The binder covers a stretch of β-sheet on its target, a DUF7683 domain-containing protein from Cyanophyceae. Aromatic and aliphatic side chains lie exposed on this surface, bordered by an acidic loop, and the 86-residue minibinder meets them with strands of its own. All structures and binding effects described here are computed, and none has been tested by experiment.

Target sequence: MTEPDWLARCIEYFSNETDELVGEFNLPQVELRDLQKLWNLPLDEPIVGGFEITEAQAQFFRDLASIDFDFTKYSFILDAYTTDWEATRRAGGYMGLFPPPRTLLAFPDAQRVMLEAEG

Starting binder: GYVKIEFTVKLEESELEKEIKRRKLVEAVLEVLKGIPVTVKVLPLDENRLHISLPPIGVAGVRIAAVVRRSPENPRVFRVKLYIIN

Structure prediction before any mutation:
């Protein structure tokens, strides 16, 4: 299945010492199923909202985007965002996700659609 | 680029504060967030830290994330570093 061209994925990384956002890497298009396999997740998992990258996932991202990981200094978080809100809204969100109206609980029990941000 | 908003939250001594002492950090934060009409994804980073993010459905090009750390000196105190990233 082809991912929407408006869905972008990135890796944010934060200092383990200070919790400061140090930077981010924007990723090229990647197949959702490849990410699901990487985290051993089912086909209906959209992999939006932060997922931690550890050594178990690191090689995939080194190959994909030449990222140099140092897990002793940083926490690396896979995140996702839209580059085109109108297209997102017209499509009905991503895999049934809309801006959630309520609290999103942590994986594995709680993934909620976010409230629509003011557009 | 990004905008950083940093603040500290101190929970009152209450049923919630008692519950936090008995729960993992993630569960305690979710209990606090339960009454707020904002949906977030909470990801534990370690025993005293977690990452909070909103799913990708929002303003184009913008994502909101936070790192929350529990104070080692006072378990009722949390430092929040909130980032609005564009």
């Amino acid at each position: 299945m082809t991912e929407p061209d408006w869905l972008a994925r990135c890796i944010e990384y934060f200092s383990n010492e200070t919790d400061e956002l140090v930077g981010e890497f924007n990723l090229p298009q990647v197949e959702l199923r490849d990410l699901q396999k990487l985290w051993n997740l089912p086909l209906d998992e959209p992999i939006v909202g932060g997922f931690e990258i550890t050594e178990a996932q690191a090689q995939f991202f080194r190959d994909l985007a030449s990222i140099d990981f140092d897990f002793t200094k940083y926490s690396f978080i896979l995140d996702a965002y839209t580059t085109d809100w109108e297209a997102t809204r017209r499509a009905g969100g991503y895999m049934g996700l809309f801006p959630p109206p309520r609290t999103l609980l942590a994986f594995p029990d709680a993934q909620r659609v976010m409230l629509e941000a003011e557009g | 680029g990004y905008v950083k908003i940093e603040f500290t939250v101190k929970l009152e001594e209450s049923e919630l504060e008692k519950e936090i002492k008995r729960r993992k950090l993630v569960e305690a934060v979710l209990e606090v967030l339960k009454g707020i009409p904002v949906t977030v994804k909470v990801l534990p980073l370690d025993e005293n830290r977690l990452h909070i993010s909103l799913p990708p459905i929002g303003v184009a090009g913008v994502r909101i994330a936070a790192v929350v750390r529990r104070s080692p000196e006072n378990p009722r105190v949390f430092r929040v570093k909130l980032y609005i990233i564009n």

Each round mutates the template, the best design so far, and mutations carry forward only when they improve on it.

## Round 1: L33D, P44I, A60Y

The binder bearing L33D, P44I and A60Y is predicted to engage the target far less tightly than the template does. Originally, helical L33 makes no lasting contact, P44 grazes target E52, and A60 rests on target T83. The variant cannot be placed reliably, leaving the cause unresolved.

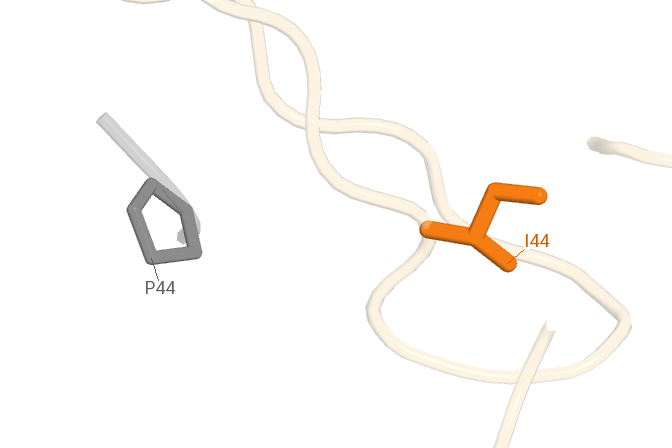
P44I is overlaid on the earlier pose, old side chain gray and new orange, with no target residue (otherwise blue) near enough to draw. Each close-up shows one of several predicted models, with close polar atoms joined by dashes; a bond that most other predictions lack is treated as absent in the text.

## Round 2: L43D, H51N, P56V

With L43D, H51N and P56V, predicted affinity worsens sharply. In the template, L43 lies against target F51, E52 and I77, H51 hydrogen-bonds to target E12 and covers F14 and I77, and P56 skims target T82. No dependable complex emerges, perhaps because smaller, polar side chains suit this hydrophobic patch poorly.

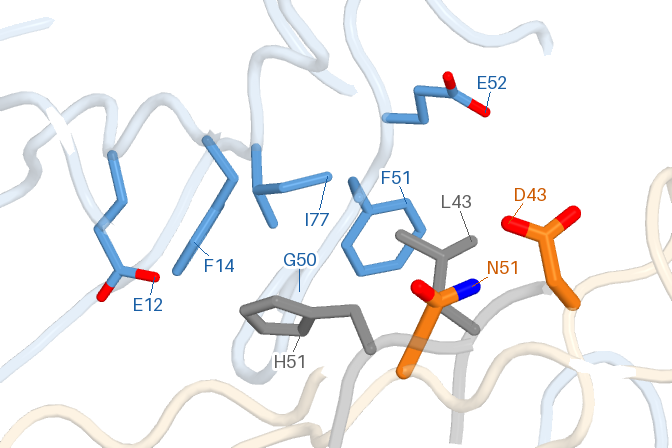
H51N and L43D are overlaid on the earlier pose, near target E12, F14, F51 and I77.

## Round 3: K18P, P75K, I85R

In silico, K18P, P75K and I85R should raise affinity, and all three enter the template. Only position 85 steadily touches the target: isoleucine lay on target E12 and L21, whereas arginine forms a salt bridge with target E24. That pairing plausibly helps, though it is not tested alone and the binder also shifts.

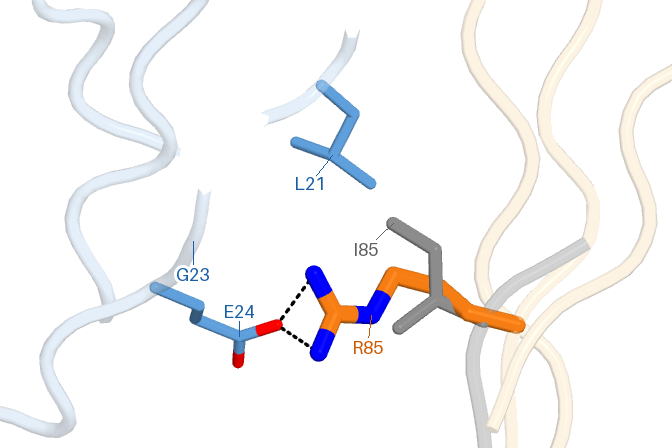
I85R appears with target L21 and E24, the old binder superposed on the new pose.

## Round 4: N86E

Against the target, the N86E form is predicted to perform worse than the template. Neither terminal residue holds a contact, while binder R85 moves toward target E12. Added negative charge may be unwelcome on this acidic target.

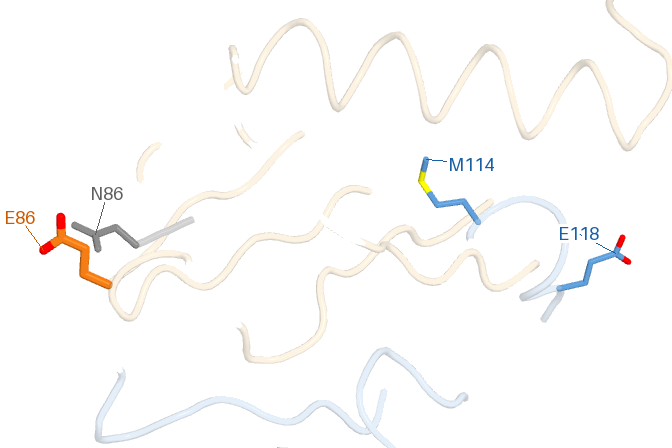
N86E is shown with target M114 and E118.

## Round 5: N86W

The N86W variant is expected to bind about as well as the template. Tryptophan, like asparagine, finds no stable partner. Since bulk is tolerated, charge seems the likelier source of the glutamate penalty.

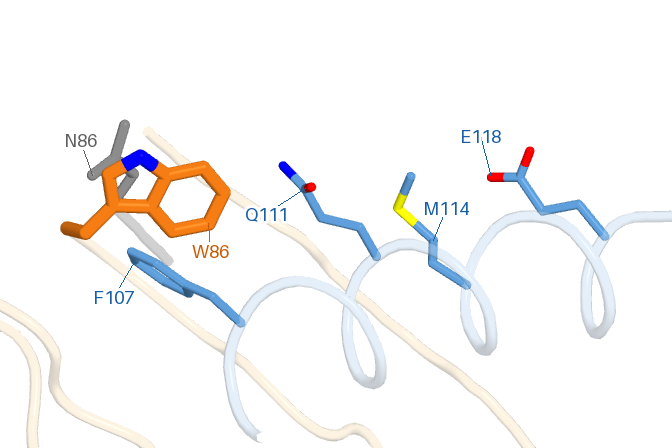
N86W is shown with target F107, Q111, M114 and E118.

## Round 6: G58E, V67R, N86D

The binder bearing G58E, V67R and N86D engages the target less tightly than the template in the model. Its E58 reaches target L97, and R67 keeps valine's contacts with target F14 and D19 while adding a salt bridge to the latter. However, binder R49 loses its own bridge to D19, and D86 sits near target E118, where repulsion may offset the gains.

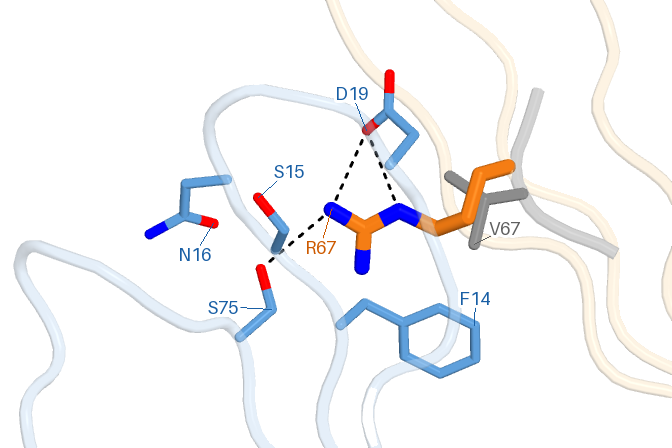
V67R is shown with target F14, N16, D19 and S75.

## Round 7: R69P

With R69P, computed affinity falls steeply. The arginine hydrogen-bonds to the backbone of target N16 and pairs with target D19. Proline can do neither and may also distort the binder's fourth strand; the variant finds no convincing placement.

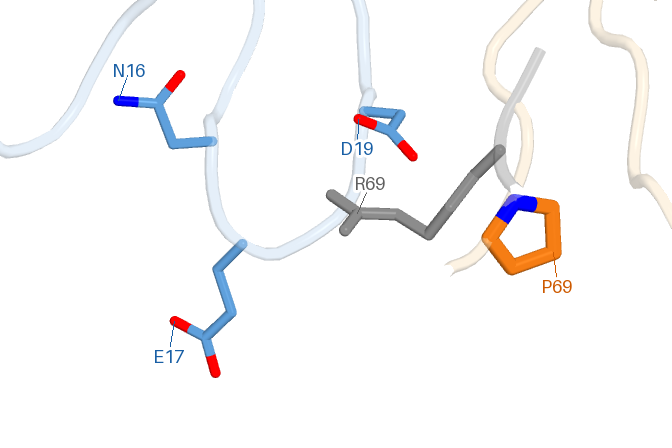
R69P is overlaid on the earlier pose, near target N16, E17 and D19.

## Round 8: Y2E, Y83R, R85H

In silico, Y2E, Y83R and R85H should greatly lower affinity. Template Y2 is peripheral, but R85 pairs with target E24, and Y83 nestles against target F14, E20 and L21 while hydrogen-bonding to that loop's backbone. The variant's position is uncertain. Losing the tyrosine is a plausible cause, though not an isolated one.

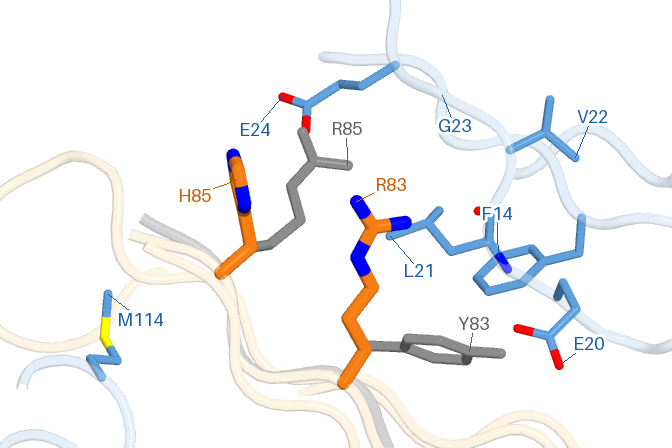
Y83R and R85H are overlaid on the earlier pose, near target F14, E20, L21 and E24.

## Round 9: K34L

The K34L form performs worse than the template in the modeled complex. Leucine reaches target L105, where lysine had no regular partner, but the binder moves and its Y83 loses a hydrogen bond to the backbone of target D19. The peripheral gain may come at the expense of a central contact.

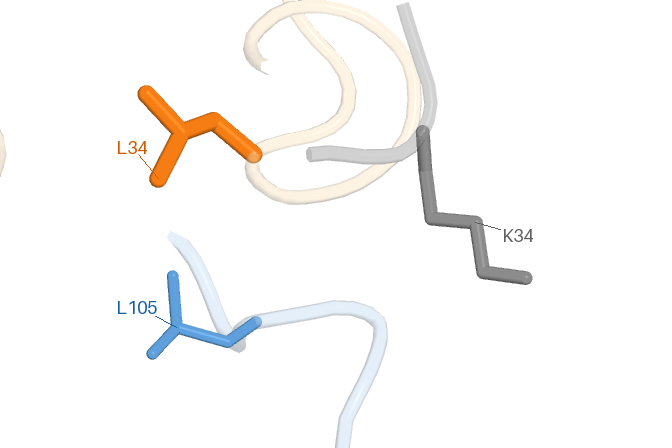
K34L appears with target L105, the old binder superposed on the new pose.

## Round 10: L43R, A60T, Y83K

The L43R, A60T and Y83K variant is expected to bind far less avidly than the template. It has no reliable bound arrangement. Besides altering the contact with target T83, it puts charges where L43 and Y83 covered target F51, I77, F14 and L21, probably a poor exchange on such nonpolar surfaces.

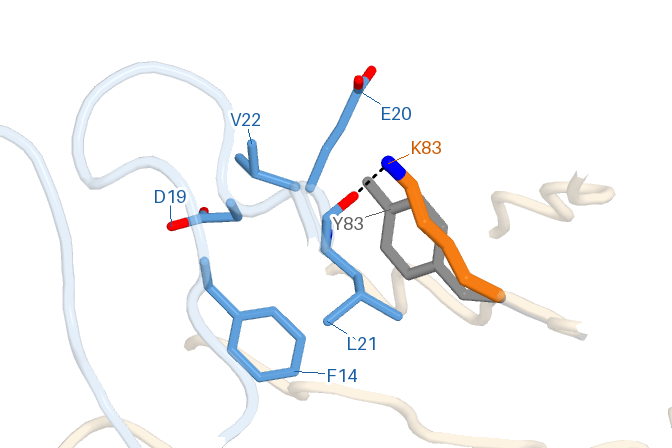
Y83K is shown with target F14, D19, E20 and L21.

## Round 11: P56D, R63K, R69G

The binder bearing P56D, R63K and R69G is predicted to hold the target much less tightly than the template does. Position 56 leaves target V48, position 63 trades target E24 and Y81 for D19, and position 69 releases target N16 and D19. The new lysine salt bridge apparently cannot repay these combined losses.

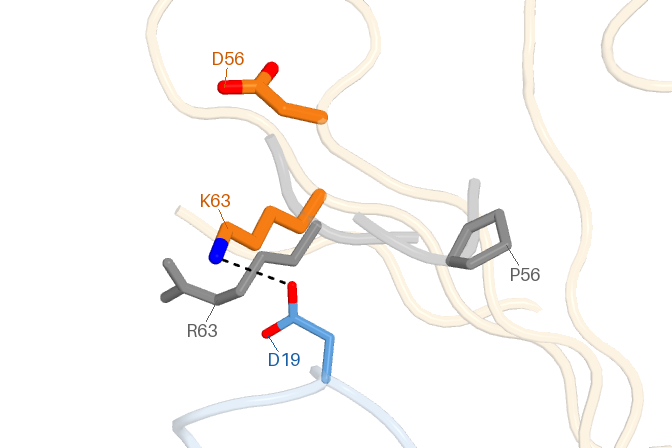
R63K and P56D appear with target D19, the old binder superposed on the new pose.

## Round 12: T39L, V59L, R79K

With T39L, V59L and R79K, predicted affinity is maintained. Binder L39 gains contact with target L97, position 59 still brushes target W85, and position 79 loses its faint touch on target T18 and D19. These marginal changes seem to matter little, or to cancel.

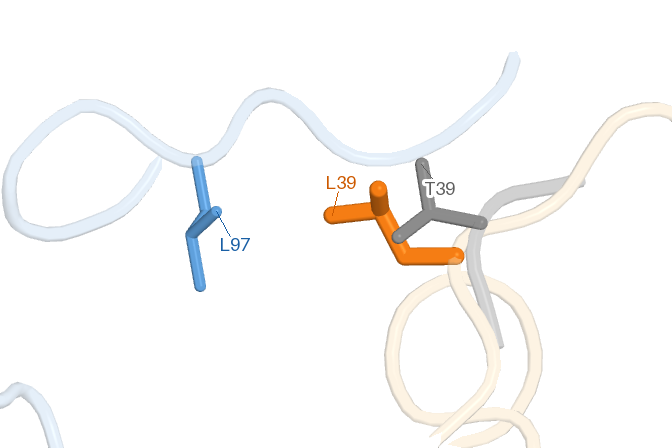
T39L is shown with target L97.

## Round 13: P55L

In silico, P55L should raise affinity, and it joins the template. Proline made no persistent contact, whereas leucine settles against target Y81 and Y94. As the binder adjusts, its I57 meets target W85 and its A60 meets target T82. Burial of this aromatic surface probably explains the gain.

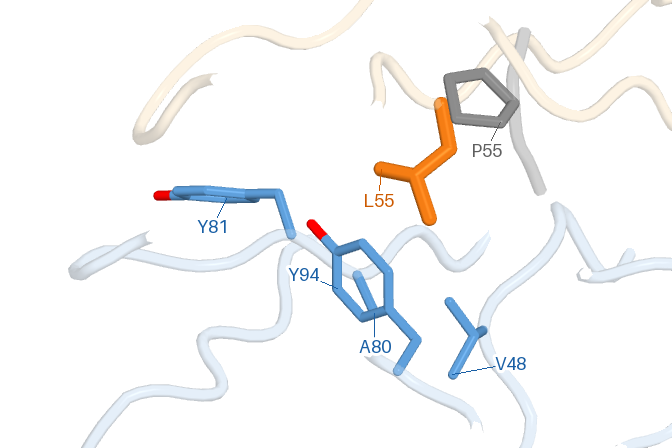
P55L appears with target V48, Y81 and Y94, the old binder superposed on the new pose.

## Round 14: V42A, G58A, V62A

Against the target, the V42A, G58A and V62A form is predicted to perform far worse than the template. The original residues only graze the target, so direct contacts explain little. Binder L55 loses target Y94 and A60 loses target T82, suggesting an indirect change in the binder's shape.

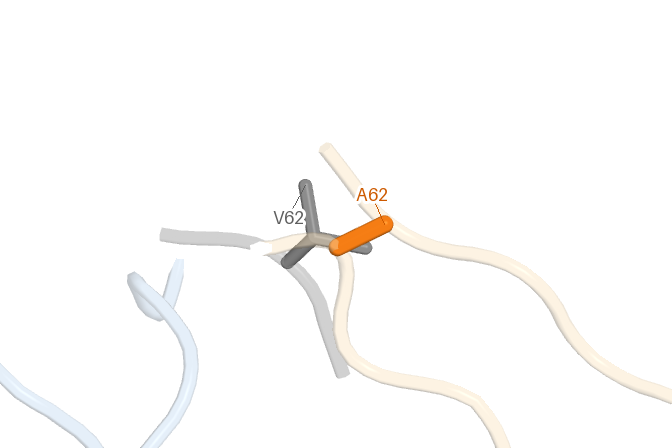
V62A appears with the old binder superposed on the new pose and no target residue near enough to draw.

## Round 15: L43M, L45K, R63W

The L43M, L45K and R63W variant is expected to bind about as well as the template. Methionine preserves leucine's contacts, and K45 adds a salt bridge to target E52. Tryptophan replaces the bridge to target E24 with a hydrogen bond and spreads over target E12, L21 and Y81. Binder R49 meanwhile lets go of target N16, D19 and S75, so gains and losses may balance.

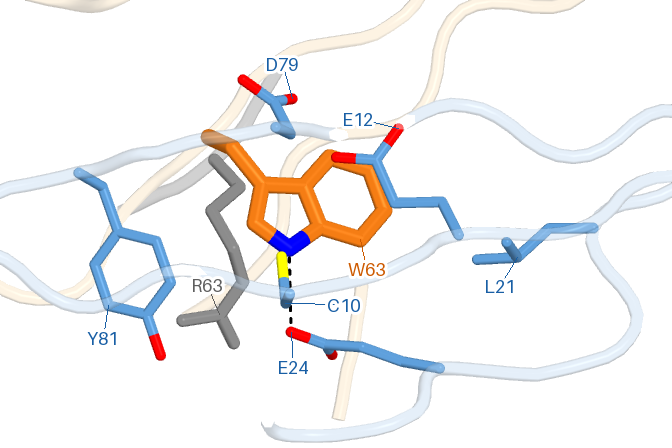
R63W is shown with target E12, L21, E24 and Y81.

## Round 16: G58F

The binder bearing G58F is predicted to engage the target as tightly as the template does. Phenylalanine leans on target W85, which glycine scarcely reached, but binder L55 slips off target Y81. One hydrophobic contact seems to replace another.

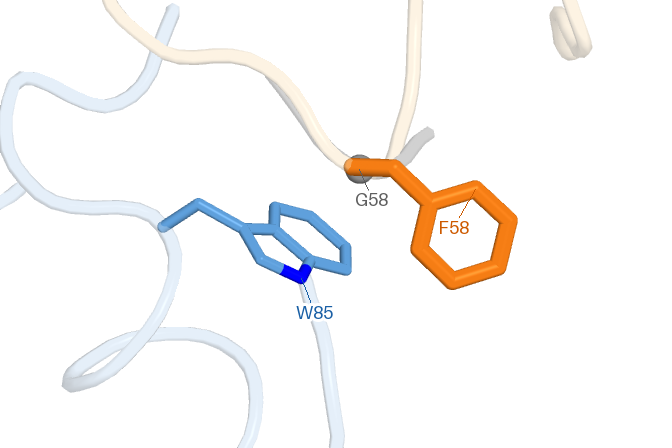
G58F is shown with target W85.

## Round 17: T39I, P56I, G61Q

With T39I, P56I and G61Q, computed affinity worsens. Position 39 loses its faint contacts, and I56 meets target P100. Binder Q61 touches target T82 but lacks glycine's backbone hydrogen bond to it, while L55 leaves target Y81 and Y94. Either loss could contribute.

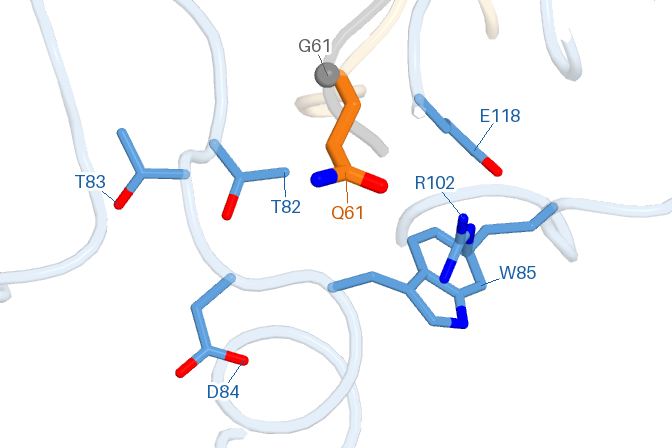
G61Q appears with target T82, T83, D84 and W85, the old binder superposed on the new pose.

## Round 18: P56G, R69N, K81R

In silico, P56G, R69N and K81R should lower affinity. Position 56 stays marginal, and R81 retains lysine's bonds to target T18 and E20. Binder N69 offers target D19 a hydrogen bond in place of a salt bridge, and L55 parts from target Y81, both plausible costs.

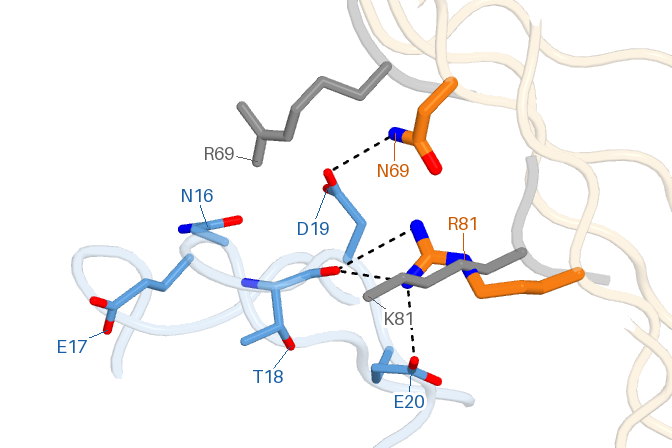
K81R and R69N are shown with target N16, T18, D19 and E20.

## The resulting design

The best design is that of round 13, which carries K18P, P55L, P75K and I85R. Its interface is modeled with confidence, and it is predicted to bind far better than the starting binder.

Final binder: GYVKIEFTVKLEESELEPEIKRRKLVEAVLEVLKGIPVTVKVLPLDENRLHISLLPIGVAGVRIAAVVRRSPENKRVFRVKLYIRN

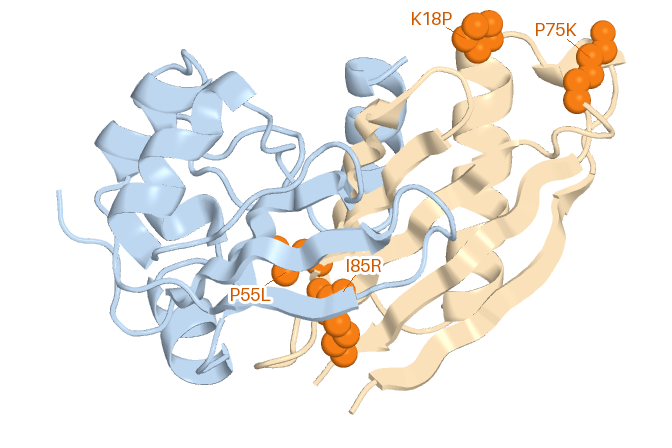
The final complex shows the target in pale blue and the binder in pale orange, with mutated side chains as orange spheres.

The predictions favor a binder that answers the target's acids with positive charge: R49 and R69 at target D19, K81 at target E20, and R63 and R85 at target E24, although tryptophan at 63 is tolerated in one combination. They also favor covering the exposed nonpolar surface. Leucine or methionine at binder position 43 suits target F51 and I77, the rings of H51 and Y83 cover target F14, and leucine at 55 fits target Y81 and Y94, the only gain traced to a single mutation. Binder G61 supplies a backbone hydrogen bond to target T82.

The models disfavor proline at binder position 69, leucine at 34 and an acid at 86. Combined mutations argue, less directly, against charges at 43 or 83 and against trimming V42 and V62. New contacts at the rim bring no predicted benefit when they displace established ones.